# Substitutions in a minibinder against a Microbacteriaceae tail assembly chaperone

The binder covers a surface of helices and loops on the target, a Microbacteriaceae tail assembly chaperone, where nonpolar side chains lie among acidic and basic ones. Every structure and effect described here is predicted, and none comes from measurement.

Target sequence: MVYEVPASKASVDQNVFTFKIPGDRRTHKVPKLRFIKPSLMREMDAQANRIDRVYALLEHYVPGVVDKFESLDQLEALYENWAKESGVSVGESSASSES

Starting binder, 67 residues: GPNVNFSLVEQRYIGSIVDILFMRLGKSTDEKKIRKFLKKFEKNFSKEVLEESLKEYLKEVKELQKQ

In silico complex, binder last:
Amino acid sequence: MVYEVPASKASVDQNVFTFKIPGDRRTHKVPKLRFIKPSLMREMDAQANRIDRVYALLEHYVPGVVDKFESLDQLEALYENWAKESGVSVGESSASSES
Amino acid sequence: GPNVNFSLVEQRYIGSIVDILFMRLGKSTDEKKIRKFLKKFEKNFSKEVLEESLKEYLKEVKELQKQ
């Protein structure tokens, strides 16, 4: 009997963080943080510069998108909301209740 | 060995929240300010994850102040 690793759920809509950048009409998608490729996370953790960690994530999933940000503040706001929405999909009973 | 109170997923969240704290608050050690900022995450993350993020952030700020 061989254990089969389940397919990744990274592309399921509820596991994707979606964003738009001013001046870019496209909608961009990245996996929520739980679903980031593990080897990429390891590469990120090796980087001392925290902004470079975010660049690495964005360049992997949406090549070229970093050039569309006009300020570091926009990038920081993007990552803050990416992280915030990533927690909702974890399913903790204290999290995300709409009531 | 390492502190394994947190799953790998939780450790990822803690790392990301710490990075965000640095990006948004710089090197502030004002715990009241940090906790006020972290309130926006309370619906999305467990209390344990947020407390560990606060602890790791302050630890890293303290290490930087030794430079």

Each design makes substitutions in the binder and is compared with the parent sequence, the best design up to that point.

## 1. What does Arg12→Val do?

It is expected to hurt. In binder helix 1, valine still touches target Leu33 and Met41 but cannot form arginine's salt bridge to Asp45, a plausible cost in this parent sequence.

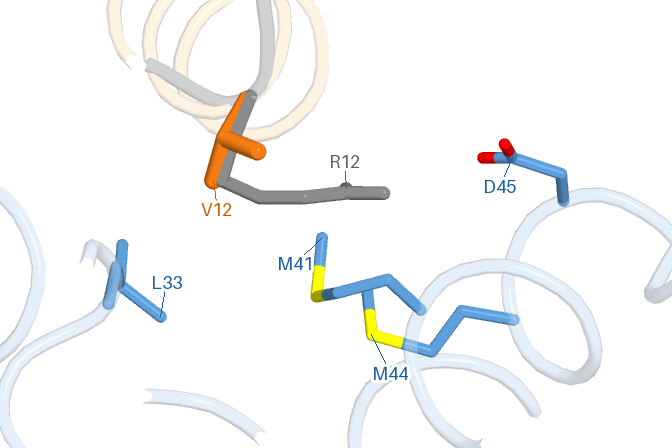
Arg12→Val, with the old side chain gray, the new one orange, and target Leu33, Met41, Met44 and Asp45 blue. Throughout, dashed lines are the polar contacts of just the one model drawn; some don't hold up in repeat predictions, and the text doesn't count them.

## 2. How does Arg24→Pro fare?

This design is predicted to bind worse. The helix 1 arginine pairs with target Asp73 and Glu80, whereas proline only grazes Glu76. Lacking a backbone NH, proline may also disturb the helix.

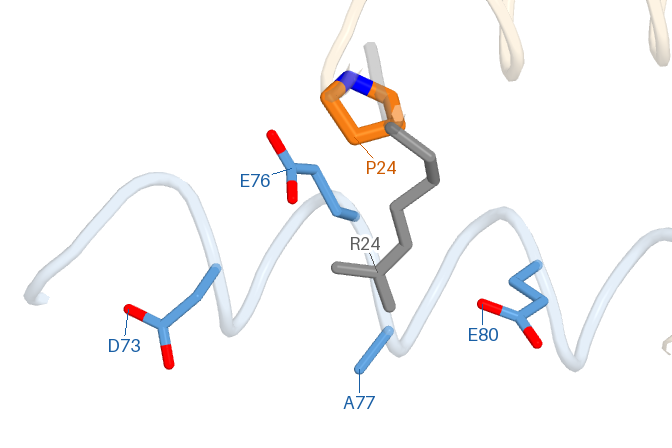
Arg24→Pro beside target Asp73, Glu76, Ala77 and Glu80.

## 3. What about Arg12→Met?

The result is a poorer predicted binder. Methionine rests against target Leu33, Arg34 and Met41, but this packing apparently fails to repay the lost Asp45 salt bridge.

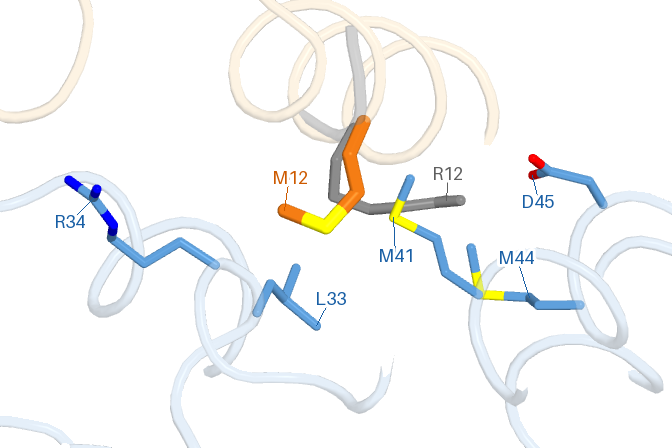
Arg12→Met near target Leu33, Arg34, Met41 and Asp45.

## 4. What follows from Arg12→Lys + Phe41→Leu?

The pair is expected to hurt greatly. In the parent sequence, Arg12 pairs with target Asp45, and Phe41 in helix 2 lies against target Lys84. The new design cannot be placed reliably, and neither substitution can be blamed individually.

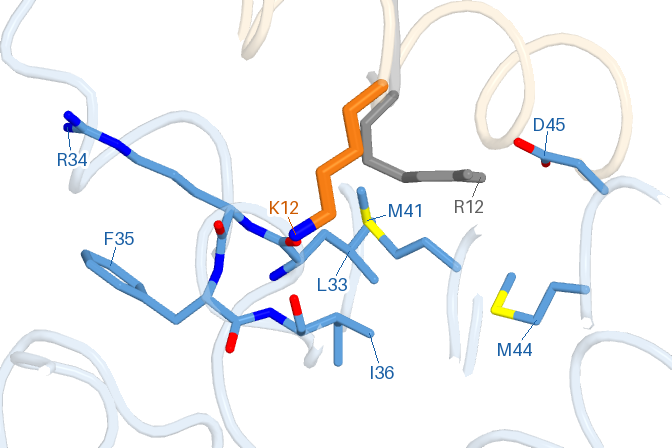
Arg12→Lys overlaid on the parent sequence's pose, near target Leu33, Met41 and Asp45.

## 5. How does Lys40→Leu + Phe45→Leu compare?

It is predicted to bind far worse. Helix 2 loses the charge that pairs with target Glu80, and the following loop loses the ring covering target Ala83, Lys84 and Gly87. The modelled arrangement is too uncertain to show what either leucine does.

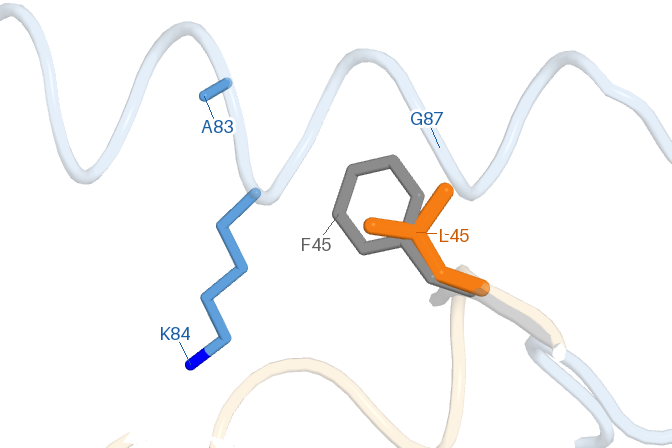
Phe45→Leu overlaid on the parent sequence's pose, near target Ala83, Lys84 and Gly87.

## 6. What does Gly15→Asn do?

It is expected to help and is carried forward. Glycine in helix 1 has no lasting target contact, and asparagine only brushes target Asp45. That explains little, though replacing a flexible glycine may steady the helix.

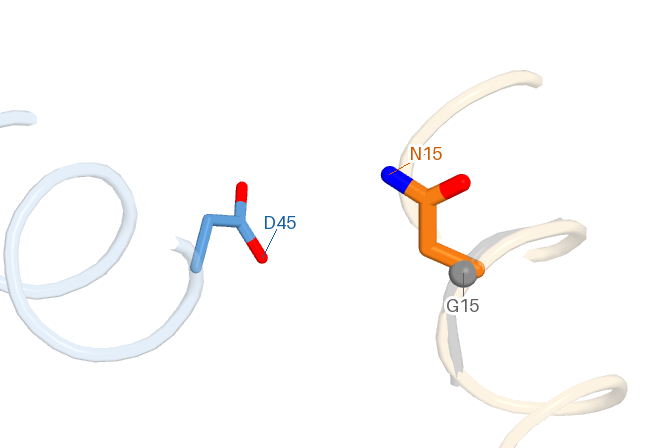
Gly15→Asn beside target Asp45.

## 7. What about Lys43→Arg + Phe45→Ser?

This is a much poorer predicted binder. Position 43 in helix 2 loses its backbone hydrogen bond to target Val90, while the small, polar Ser45 merely skims target Gly87 and Val88. Losing the ring's packing may matter, but the two effects are not separated.

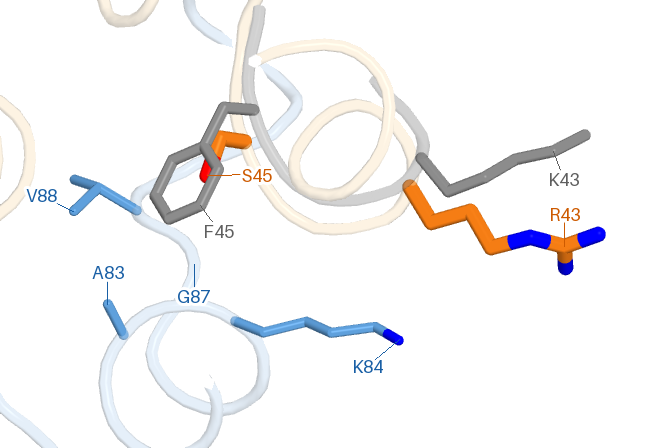
Lys43→Arg + Phe45→Ser with target Ala83, Lys84, Gly87 and Val88.

## 8. How does Arg12→Val + Lys40→Arg fare?

It is predicted to bind better and becomes the parent sequence. Val12 gives up the salt bridge to target Asp45, keeps contact with Met41 and adds Leu33. Arg40 retains the salt bridge to target Glu80 and also leans on Lys84.

Valine alone is unfavorable in design 1, so the difference may come from Arg40, the presence of Asn15, or their combination in the binder.

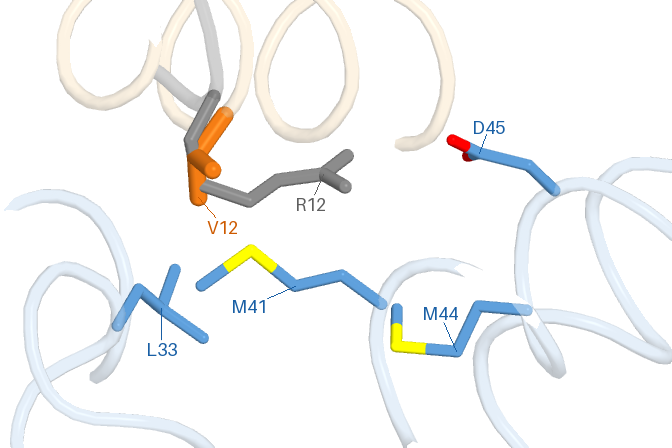
Arg12→Val near target Leu33, Met41, Met44 and Asp45.

## 9. What follows from Lys43→Tyr?

Predicted binding is about the same, so lysine stays. The backbone hydrogen bond to target Val90 disappears without replacement, suggesting that it contributes little.

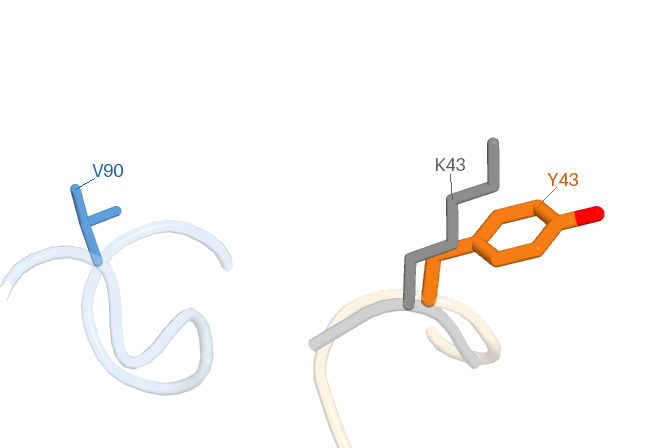
Lys43→Tyr beside target Val90.

## 10. How does Arg24→Ile + Lys43→Ile compare?

It is predicted to bind far worse, and no dependable arrangement emerges. Isoleucine cannot reproduce Arg24's salt bridges to target Glu76 and Glu80. Since position 43 tolerates losing its bond to target Val90, position 24 is the likelier cause, though neither isoleucine is tested alone.

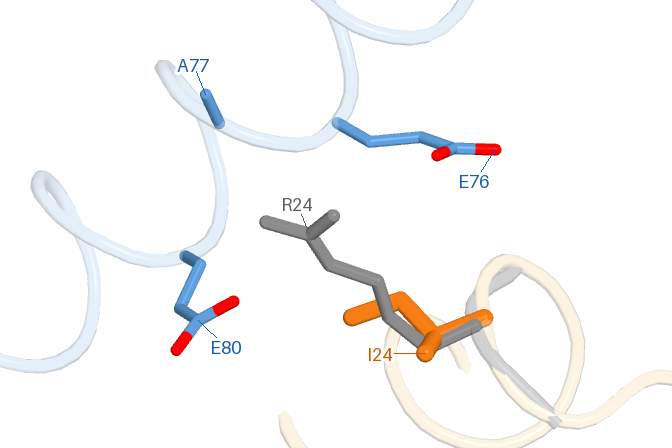
Arg24→Ile overlaid on the parent sequence's pose, near target Glu76, Ala77 and Glu80.

## 11. What does Glu60→Gln do?

It is expected to hurt badly. The salt bridge from helix 3 to target Arg50 becomes a hydrogen bond, and binder Asn15 and Val18 lose contacts with that arginine. Glutamine is close to glutamate in shape, which points to charge as the useful feature.

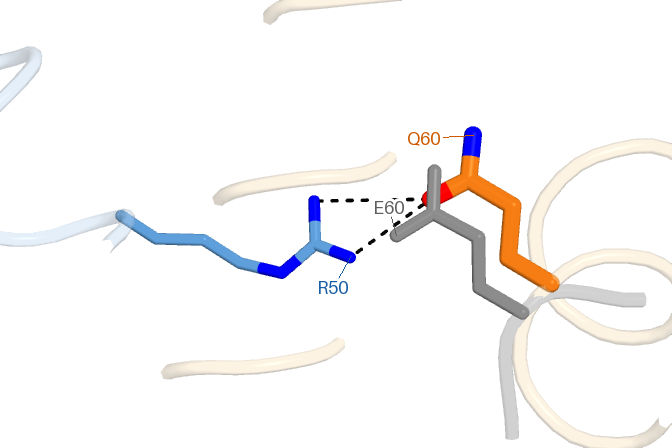
Glu60→Gln beside target Arg50.

## 12. What about Met23→Arg?

The design is a far poorer predicted binder, with no trustworthy placement. In helix 1, methionine nestles among target Ile51, Glu76 and Tyr79. This partly nonpolar site probably accommodates a bulky charged group poorly.

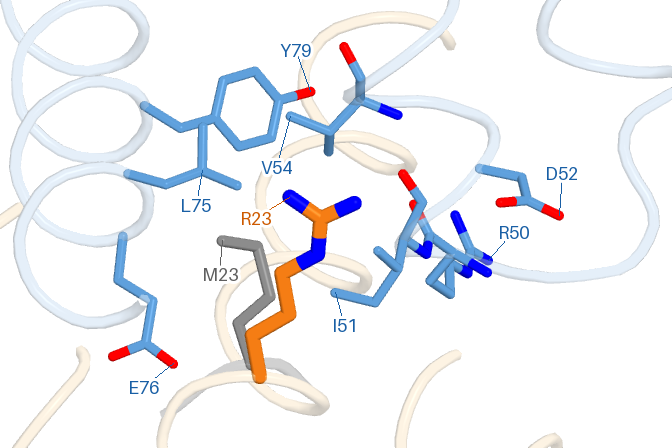
Met23→Arg overlaid on the parent sequence's pose, near target Arg50, Ile51, Glu76 and Tyr79.

## 13. How does Phe41→Gln fare?

It is predicted to bind much worse. The ring lies across target Glu80 and Lys84, while glutamine scarcely reaches Glu80. Binder Arg40 also loses its contacts with both, so the ring may help position its neighbor.

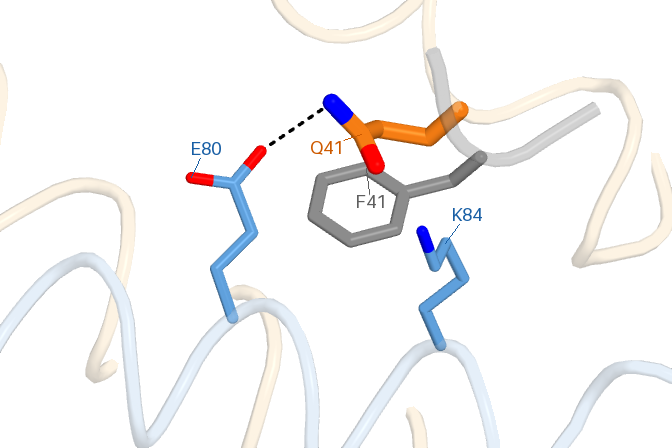
Phe41→Gln beside target Glu80 and Lys84.

## 14. What follows from Ser16→Ala?

This is a better predicted binder and becomes the parent sequence. Serine's hydrogen bond to target Tyr79 gives way to light contacts with Leu33, Tyr79 and Ala83. Alanine may suit these largely nonpolar surroundings and stabilize binder helix 1, outweighing the lost bond.

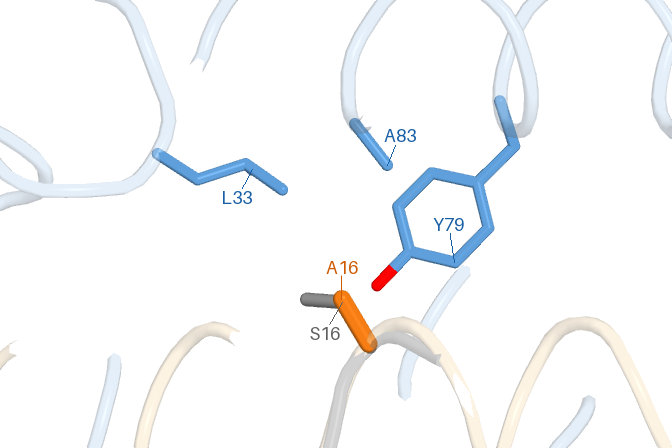
Ser16→Ala among target Leu33, Tyr79 and Ala83.

## 15. What does Leu25→Phe do?

It is expected to make little difference and is not kept. Neither side chain at this helix 1 position touches the target consistently.

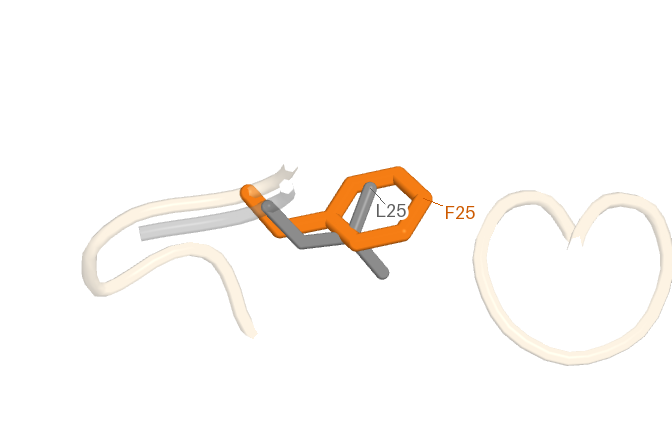
Leu25→Phe, with no target residue close enough to draw.

## 16. How does Lys27→Tyr compare?

It is predicted to bind far worse. Neither residue in this binder loop has a stable target contact. Elsewhere, binder Asn15 loses a hydrogen bond to target Arg50, and binder Asp19 shifts its packing from target Val54 to Arg50. These changes do not clearly explain so large an effect.

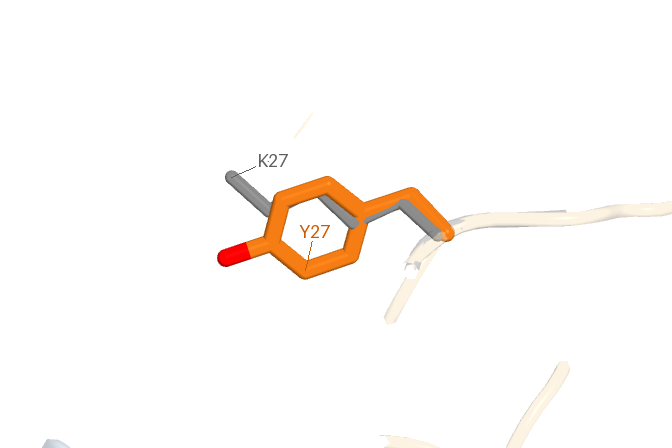
Lys27→Tyr, with no target residue near enough to show.

## 17. What about Arg40→Trp?

It is expected to hurt greatly. Tryptophan lies against target Glu80, Asn81 and Lys84 and makes a backbone hydrogen bond to Lys84, but loses the Glu80 salt bridge. Binder Asn15 and Val18 also release target Arg50. Charge seems more valuable here than added bulk.

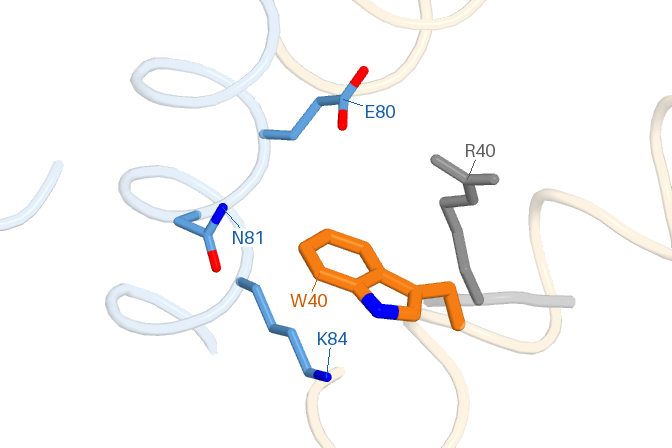
Arg40→Trp beside target Glu80, Asn81 and Lys84.

## 18. How does Lys27→Tyr + Lys59→Glu fare?

The pair gives a much poorer predicted binder. Neither the loop position nor position 59 in helix 3 steadily touches the target, before or after. Binder Asn15 loses its hydrogen bonds to target Arg50. The outcome resembles design 16, so Tyr27 could account for it.

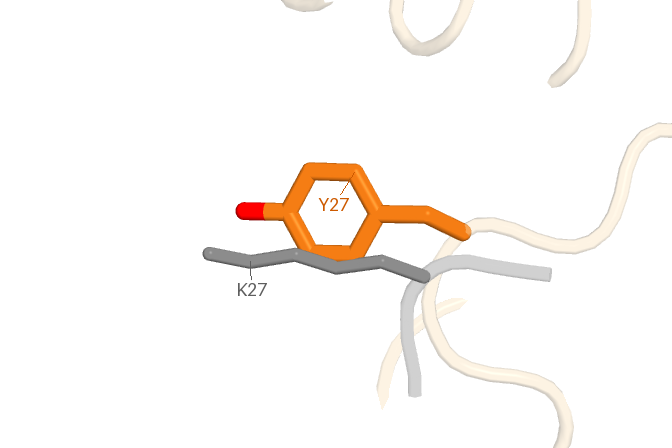
Lys27→Tyr from the paired design, with no target residue close enough to draw.

## 19. What follows from Lys55→Glu + Glu56→Val?

Predicted binding is essentially unchanged, and the parent sequence stays. Neither original helix 3 residue has a lasting target contact, and of the replacements only Val56 brushes target Arg50.

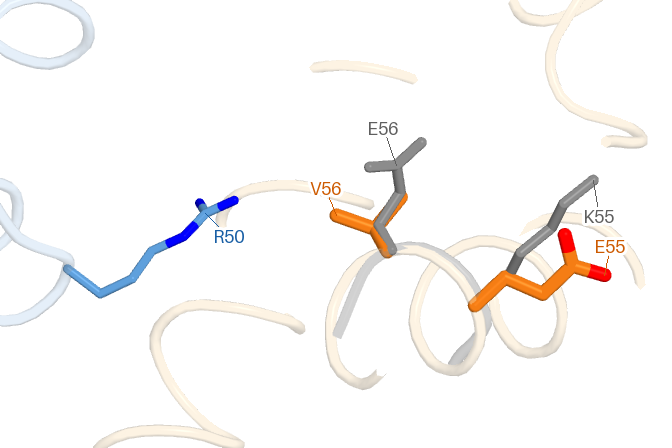
Lys55→Glu + Glu56→Val with target Arg50.

## What this target wants from a binder

The best overall is design 14, carrying Arg12→Val + Gly15→Asn + Ser16→Ala + Lys40→Arg. It is predicted to bind far better than the starting binder, with a confidently modelled interface.

Final sequence: GPNVNFSLVEQVYINAIVDILFMRLGKSTDEKKIRKFLKRFEKNFSKEVLEESLKEYLKEVKELQKQ

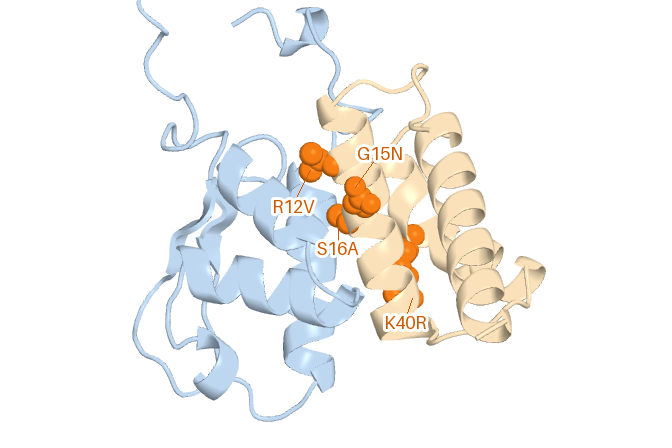
The final complex, with the target pale blue, the binder pale orange, and side chains that differ from the start as orange spheres.

The predictions favor complementary charges: arginine at binder position 24 for target Glu76 and Glu80, arginine at 40 for target Glu80, and glutamate at 60 for target Arg50. For packing, they favor methionine at binder position 23 and phenylalanine at 41 and probably 45.

Along helix 1, they favor a small alanine at 16 and asparagine at 15, which hydrogen-bonds to target Arg50 in the final model. Valine at 12 is supported only alongside binder Asn15 and Arg40. Binder Asp19 pairs with target Arg50 and Arg53, and binder Tyr13, Ile20 and Phe22 add packing, although no design tests these four.

The predictions argue against removing the charges at binder positions 24, 40 and 60, putting proline at 24, placing charged or polar side chains at 23 or 41, and introducing tyrosine at 27, despite its distance from the target.